Researcher: The target is a Halobacterial output domain-containing protein from Halobacteria, possibly a single domain of it: MVEDRITDGKRIGQLFASELTGLERGPLGAVSVDDAEPDVEPTAEGAYAFRVAADDEVVGTVSVTERTAQLALEAPTSFESEREDVTVEESGRVVVAHSGAAVKTLVDVVAATVD

The starting design is an antibody Fv: VH: EVQLVESGGGLVQPGGSLRLSCAASGFTFSDFSMNWVRQAPGKGLEWVGEIDSKSYGYTTHYAESVKGRFTISRDDSKNSLYLQMNSLKTEDTAVYYCARLLLFDRDTEDPADREDPWGQGTTVTVSS VL: DIVMTQTPLSLSVTPGQPASISCKSSQSVVGDFGEEFLNWVLQKPGQSPQRLIYEASNRDSGVPDRFSGSGSGTDFTLKISRVEAEDVGVYYCMQLFGGRTFGQGTKLEIK

Predicted structure:
Amino acid sequence: MVEDRITDGKRIGQLFASELTGLERGPLGAVSVDDAEPDVEPTAEGAYAFRVAADDEVVGTVSVTERTAQLALEAPTSFESEREDVTVEESGRVVVAHSGAAVKTLVDVVAATVD
Amino acid sequence: EVQLVESGGGLVQPGGSLRLSCAASGFTFSDFSMNWVRQAPGKGLEWVGEIDSKSYGYTTHYAESVKGRFTISRDDSKNSLYLQMNSLKTEDTAVYYCARLLLFDRDTEDPADREDPWGQGTTVTVSS
Amino acid sequence: DIVMTQTPLSLSVTPGQPASISCKSSQSVVGDFGEEFLNWVLQKPGQSPQRLIYEASNRDSGVPDRFSGSGSGTDFTLKISRVEAEDVGVYYCMQLFGGRTFGQGTKLEIK
């Protein structure tokens, strides 16, 4: 069957927020979704969606376009991805998810950043 | 093929102990939180508790009705989930299900990660 | 604990007629970015439960389009546009926002 990917940017952002909410429940309960704008309207440049924090310190900011969710990090990642639905920009400061399947990569980036 | 298979049910007296097992196959067990759900005869479904994956520190959460008496554990090397039941009461009589109970949709390349399987159940009877 | 209240607890429906089941939570089950932590689960006679609807409104694979879920916050509804004989069983809503809690169940029977 042809893959049935989630490519709506706001929906990708929701999947990411849901994964991070799971992290809040663990012993690593340092990670949180802060200052969320659930009614955000996507823009071509990326409209602010929510903040990712660890122990009340901002890890990054999530923005949404019609087709992507973008994680802008406070500290650049050295993470490299072989996935076609992930783009790493600005020397590792921005990680772009082009489908819901890329959400795990965003979670892994956050996990590596807070380690 | 994604599969969960419970075992270890049986007849036990009030105050006794019993240990249930759940064998998982067809998916990467260590990536997922796992749950126990029970159903007393003629009654609805009741969540018993959960254990998170290693990434979330194996944290456990329990329904109030079983706190202090039941313990959930897992062994990722054996793809197995466990429920240790102590100080059993007649109201613990039920079919016990192992279930994944996914928190959210998983848009992944692995169709097994998007399924939300339940086992067939194992029966625990607590009676004098 | 978050309490889930279903109404009605029993339905008897003539085949081809619609059915509607309400589920109310004691507090919001919606996440900060609009995630809806509400599933519907069906247990057919003699079978293990199975997921029917996830995230309030998304049908699981293989679920017919006559099933639809809706709602937000504390109020959720499952509708079946035309009930068929294979739809008999007990329907549960389940919140996943804080732990998991099932409603009491709604038994659907064919008249």

How does it sit? Use H: and L: for the heavy and light chains, each numbered sequentially, and no prefix for target residues.

Modeller: All the structures and binding effects here are computed predictions, not measurements. In CDR-H3, H:Asp107 forms a salt bridge with Arg5 and hydrogen bonds to the backbone of Ile6, Gly100 and Ala101. H:Phe104 lies against Ser18 and Glu19, while H:Arg106 pairs with Glu19 and H:Glu109 with Arg83. H:Tyr56 in CDR-H2 meets Glu19 and Gly22. L:Phe33 in CDR-L1 nestles among residues including Gly13, Gln14, Ala36, Pro38 and Phe50, and L:Glu55 in CDR-L2 pairs with Arg11.

Researcher: Call the best design so far the parent sequence. The first trial puts proline in place of H:Tyr56, tyrosine in place of H:Gly57 and asparagine in place of H:Arg114. True or false: it binds less tightly than the parent sequence.

Modeller: True, it is predicted to bind far less tightly. No reliable pose emerges. Proline cannot reproduce the tyrosine's hydrogen bond to the Glu19 backbone, and replacing the neighbouring glycine may further constrain the loop.

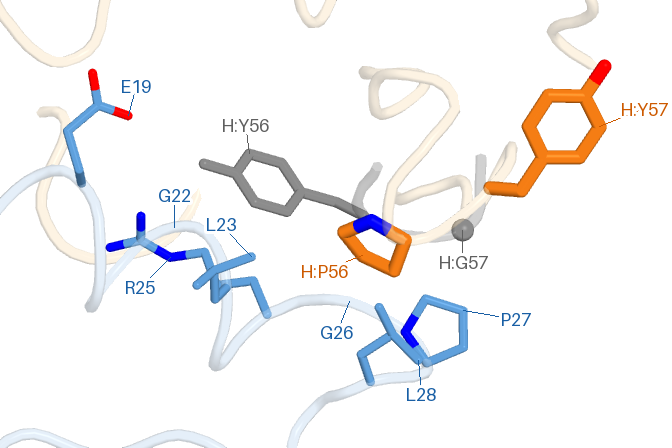
Proline in place of H:Tyr56 and tyrosine in place of H:Gly57, overlaid on the earlier pose near Glu19, Gly22 and Pro27, with old side chains gray, new ones orange and target residues blue. In every panel, a dashed line is a polar contact in that particular model; only those that persist from model to model count as bonds in the text.

Researcher: With arginine in place of H:Thr108, glycine in place of L:Asp32 and arginine in place of L:Glu55, would binding suffer?

Modeller: Yes, predicted binding suffers. H:Arg108 gains a hydrogen bond to the Asp4 backbone, and L:Gly32 stays peripheral. But L:Arg55 puts a positive charge beside Arg11 where a salt bridge was, which plausibly outweighs that gain.

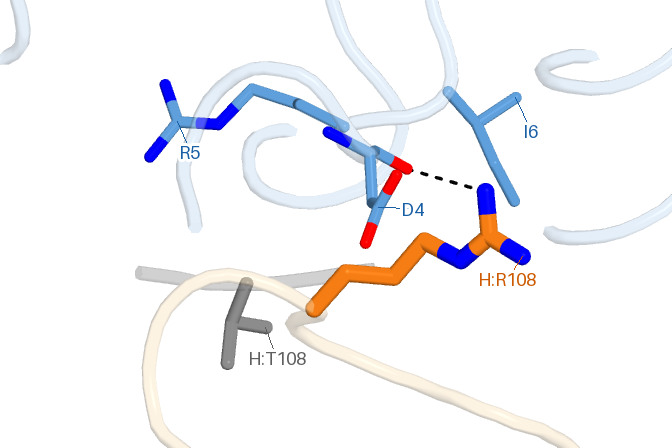
Arginine in place of H:Thr108 near Asp4, Arg5 and Ile6, with the old binder overlaid on the new pose.

Researcher: Rate lysine in place of H:Asp107 with isoleucine in place of L:Phe33.

Modeller: Very harmful, by prediction. There is no dependable pose, but lysine would presumably repel Arg5, and isoleucine lacks the flat ring that fits between Gly13, Pro38 and Phe50.

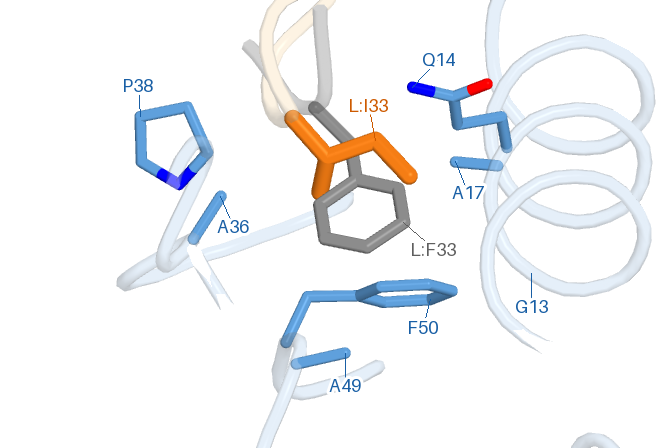
Isoleucine in place of L:Phe33, near Gly13, Pro38 and Phe50.

Researcher: True or false: tyrosine in place of H:Asp107, tryptophan in place of H:Thr108 and tyrosine in place of L:Phe33 weaken binding.

Modeller: True, modelled binding is far weaker, and the pose is uncertain. CDR-H3 loses its charged partner for Arg5 and takes on two bulky rings. The added hydroxyl at L:33 may also fit poorly.

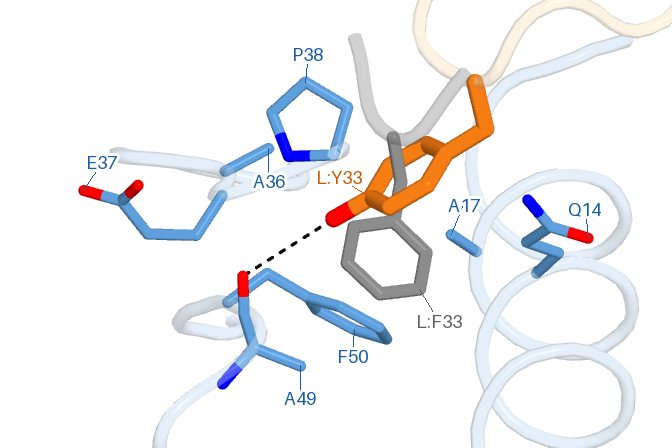
Tyrosine in place of L:Phe33, near Gln14, Pro38 and Phe50.

Researcher: Would binding suffer with aspartate in place of H:Thr108 and isoleucine in place of L:Phe33?

Modeller: Yes, it is predicted to suffer badly, with no trustworthy pose. H:Thr108 only grazes Ala101, so losing the well-surrounded phenylalanine seems the likelier cause.

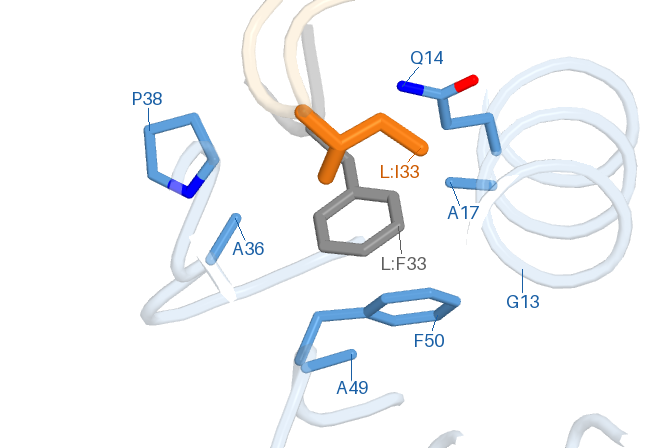
Isoleucine in place of L:Phe33, near Ala17, Ala36 and Ala49.

Researcher: Rate asparagine in place of L:Phe33 with glutamate in place of L:Phe97.

Modeller: Strongly harmful, the prediction says, and no clear pose forms. L:Phe97 in CDR-L3 has no stable contact to lose, whereas a small polar amide probably cannot replace the packing of L:Phe33.

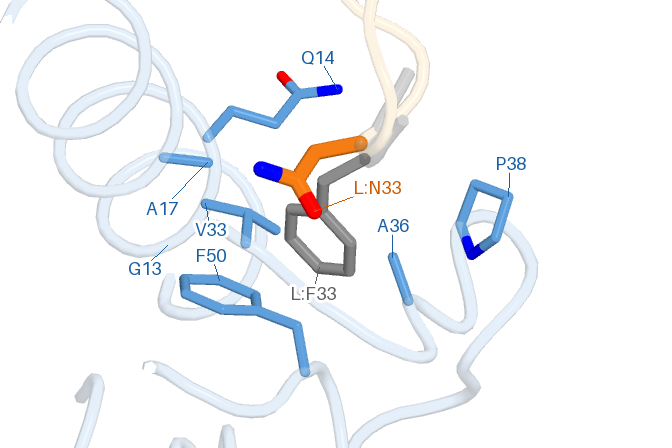
Asparagine in place of L:Phe33, overlaid on the earlier pose near Gln14, Pro38 and Phe50.

Researcher: True or false: lysine in place of H:Arg114 with isoleucine in place of L:Glu35 loosens binding.

Modeller: False; predicted binding is roughly equal. Lysine gives up a faint contact with Asp4, while isoleucine rests against Gln14, which the glutamate only brushes. The starting design remains the parent sequence.

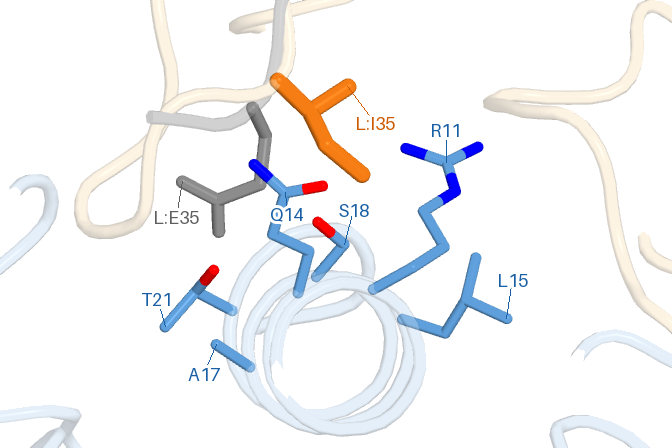
Isoleucine in place of L:Glu35, near Gln14, Ala17 and Ser18.

Researcher: Would binding suffer with threonine in place of L:Phe33, serine in place of L:Glu55 and glutamate in place of L:Phe97?

Modeller: Yes, computed binding suffers, and the binder sits differently. Threonine keeps only Phe50 of the ring's neighbours, serine loses the Arg11 salt bridge, and L:Glu97 makes no lasting contact to compensate.

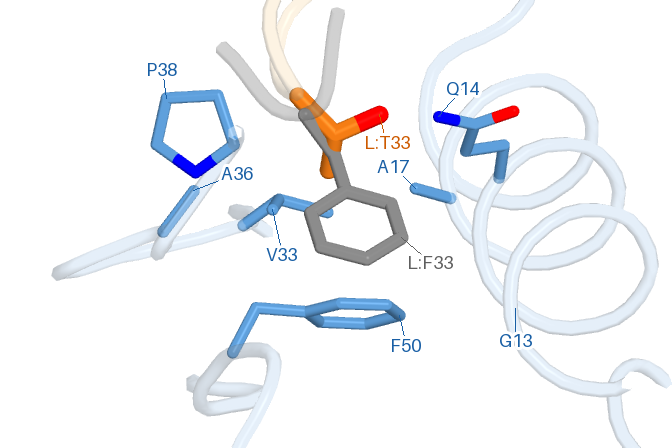
Threonine in place of L:Phe33, near Gly13, Pro38 and Phe50.

Researcher: Rate tyrosine in place of H:Asp107, leucine in place of L:Phe37 and tyrosine in place of L:Phe97.

Modeller: Very harmful to predicted binding, leaving no reliable pose. Both light-chain positions have little or no target contact in the parent sequence, so suspicion falls on losing the aspartate's salt bridge and hydrogen bonds.

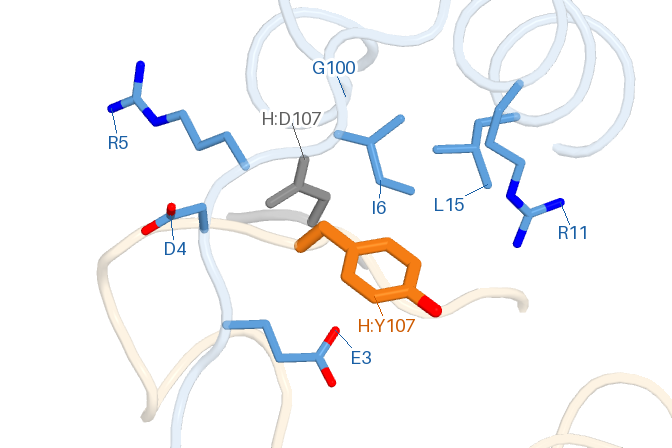
Tyrosine in place of H:Asp107, near Arg5, Ile6 and Gly100.

Researcher: True or false: glutamate in place of H:Gly57 with isoleucine in place of L:Asn58 weakens binding.

Modeller: False; it is predicted to bind far more tightly. Glutamate lies against Pro27, which glycine scarcely reaches, and isoleucine brushes Arg11. H:Phe104 also shifts its packing from Glu19 to Gln14. The added contact may help, though it hardly explains so large a gain. Both changes enter the parent sequence.

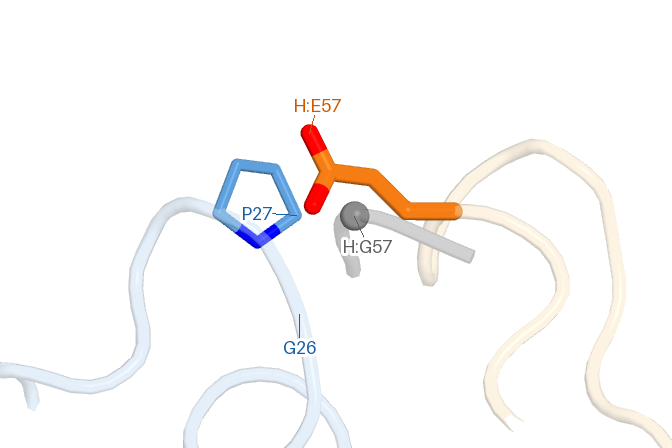
Glutamate in place of H:Gly57, near Gly26 and Pro27.

Researcher: Would binding suffer with isoleucine in place of H:Ser33, lysine in place of H:Arg114 and phenylalanine in place of L:Leu38?

Modeller: No, modelled binding improves, and all three carry forward. None of the new residues steadily touches the target, so the effect may be indirect: H:Tyr56 moves from Gly22 and Leu23 to Arg25, Leu28 and Val107.

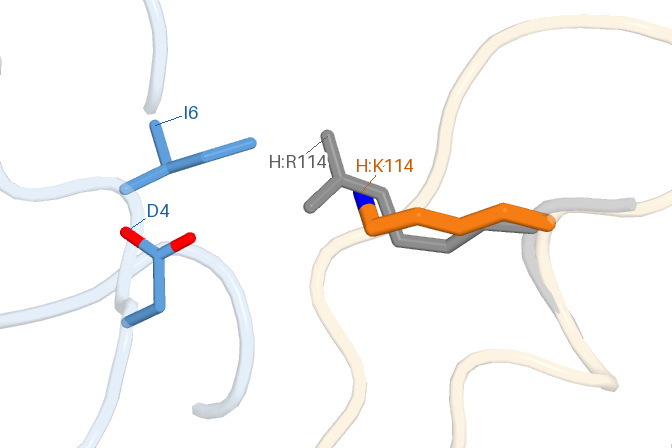
Lysine in place of H:Arg114, with Asp4 and Ile6.

Researcher: Rate isoleucine in place of H:Leu101 with asparagine in place of L:Asp32.

Modeller: Beneficial, by prediction, so both join the parent sequence. Asparagine hydrogen bonds to the Val33 backbone, plausibly because its amide can donate where aspartate cannot. H:Ile101 stays off the target, and the H:Arg106 salt bridge to Glu19 disappears along with some backbone hydrogen bonds, so contacts explain the gain only partly.

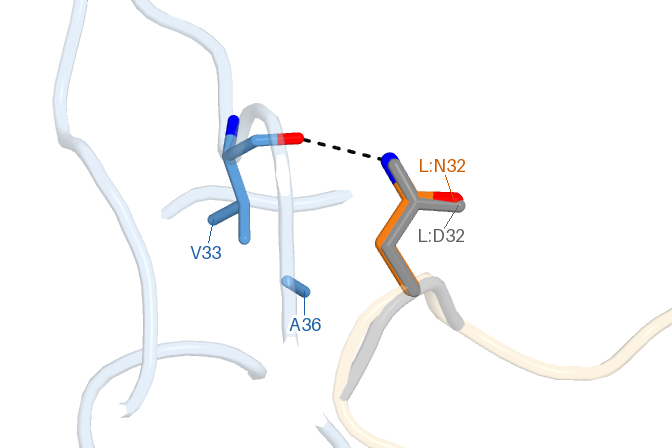
Asparagine in place of L:Asp32, near Val33 and Ala36.

Researcher: True or false: tyrosine in place of H:Phe104 with methionine in place of H:Asp105 weakens binding.

Modeller: True, predicted binding drops sharply. Tyrosine gains a hydrogen bond to Glu19 but leaves Gln14. Methionine forfeits the salt bridge that H:Asp105 makes with Arg11 in the parent sequence, and only skims Arg11 and Leu15.

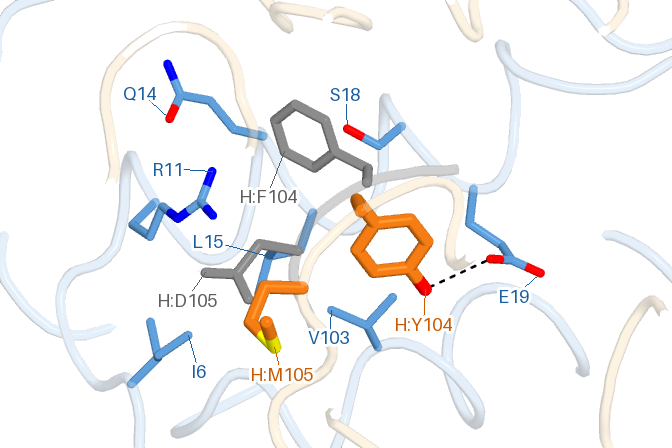
Tyrosine in place of H:Phe104 and methionine in place of H:Asp105, near Arg11, Leu15 and Glu19.

Researcher: Would binding suffer with tyrosine in place of H:Phe104 and phenylalanine in place of L:Gly99?

Modeller: Yes, it is expected to suffer greatly. Tyrosine again trades Gln14 for Glu19, L:Phe99 merely grazes Glu24, and H:Glu57 leaves Gly26 and Pro27. A large loss with H:Asp105 retained points toward the tyrosine, without isolating it.

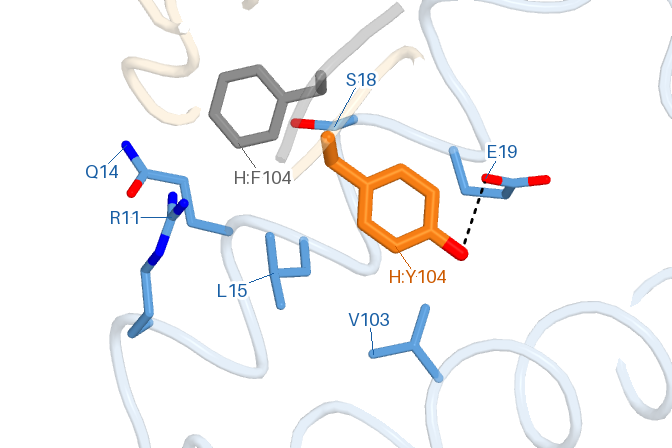
Tyrosine in place of H:Phe104, near Gln14, Ser18 and Glu19.

Researcher: Rate tryptophan in place of H:Asp107 with glutamine in place of L:Glu55.

Modeller: Harmful, according to the prediction. Tryptophan touches Gly100 and makes a backbone hydrogen bond with Ala101, but the salt bridges to Arg5 and Arg11 from these positions vanish. Neutral residues seem poor substitutes opposite these arginines.

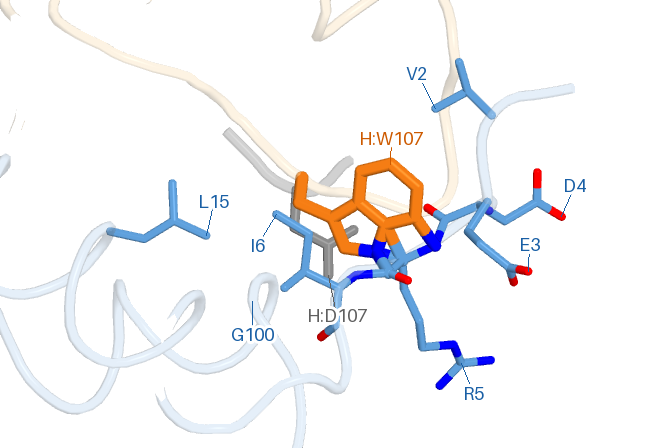
Tryptophan in place of H:Asp107, near Arg5, Ile6 and Gly100.

Researcher: True or false: phenylalanine in place of H:Glu50 with serine in place of H:Asp107 loosens binding.

Modeller: True, computed binding is weaker. Phenylalanine settles against Leu23, but serine holds none of the aspartate's contacts, and H:Asp105 loses its bridge to Arg11. Since serine is small, excess bulk is probably not the only problem with replacements here.

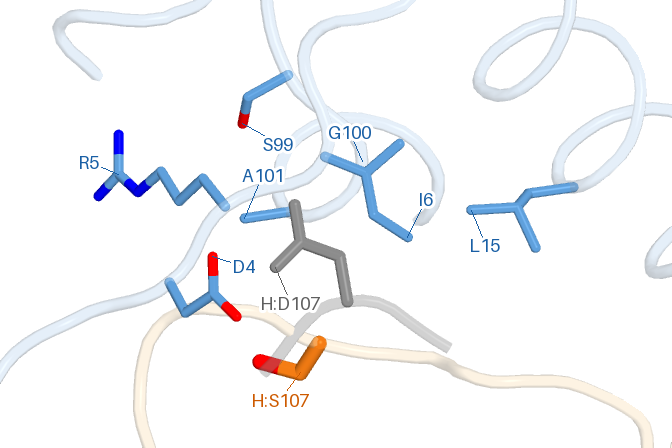
Serine in place of H:Asp107, near Arg5, Gly100 and Ala101.

Researcher: Would binding suffer with glutamine in place of H:Phe104 and asparagine in place of L:Gly34?

Modeller: Yes, predicted binding suffers. Glutamine hydrogen bonds to Ser18 and Glu19 but loses Gln14, and the H:Asp105 salt bridge breaks. Asparagine keeps the backbone bond to Gln14 and adds contact with Pro38. Extra polar bonds apparently do not replace the ring's packing.

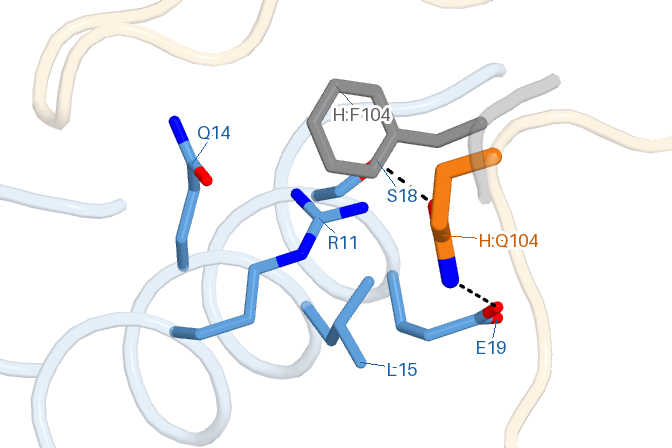
Glutamine in place of H:Phe104, near Leu15, Ser18 and Glu19.

Researcher: Which design comes out best overall?

Modeller: The one carrying H:Ile33, H:Glu57, H:Ile101, H:Lys114, L:Asn32, L:Phe38 and L:Ile58, predicted to bind far better than the start, in a confidently modelled pose: VH: EVQLVESGGGLVQPGGSLRLSCAASGFTFSDFIMNWVRQAPGKGLEWVGEIDSKSYEYTTHYAESVKGRFTISRDDSKNSLYLQMNSLKTEDTAVYYCARILLFDRDTEDPADKEDPWGQGTTVTVSS VL: DIVMTQTPLSLSVTPGQPASISCKSSQSVVGNFGEEFFNWVLQKPGQSPQRLIYEASIRDSGVPDRFSGSGSGTDFTLKISRVEAEDVGVYYCMQLFGGRTFGQGTKLEIK

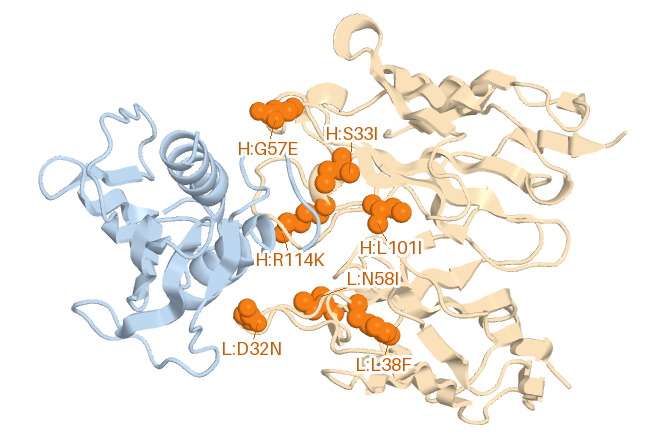
The whole final complex, with the target pale blue, the binder pale orange and side chains that differ from the start as orange spheres.

Researcher: What does this target want from a binder?

Modeller: Changes come in groups here, so each preference is an inference. The predictions favor phenylalanine at L:33, among Gly13, Pro38 and Phe50, and at H:104, against the helix bearing Gln14, Leu15 and Ser18. They favor aspartate at H:107, serving both Arg5 and the nearby backbone, and acidic side chains at H:105 and L:55 facing Arg11.

Around that core, they favor tyrosine at H:56 and glutamate at H:57 along the loop from Arg25 to Leu28, and asparagine at L:32 for the Val33 backbone. They disfavor removing or reversing the charges facing Arg5 and Arg11, replacing L:Phe33 even with tyrosine, and making H:104 more polar, even when that adds hydrogen bonds.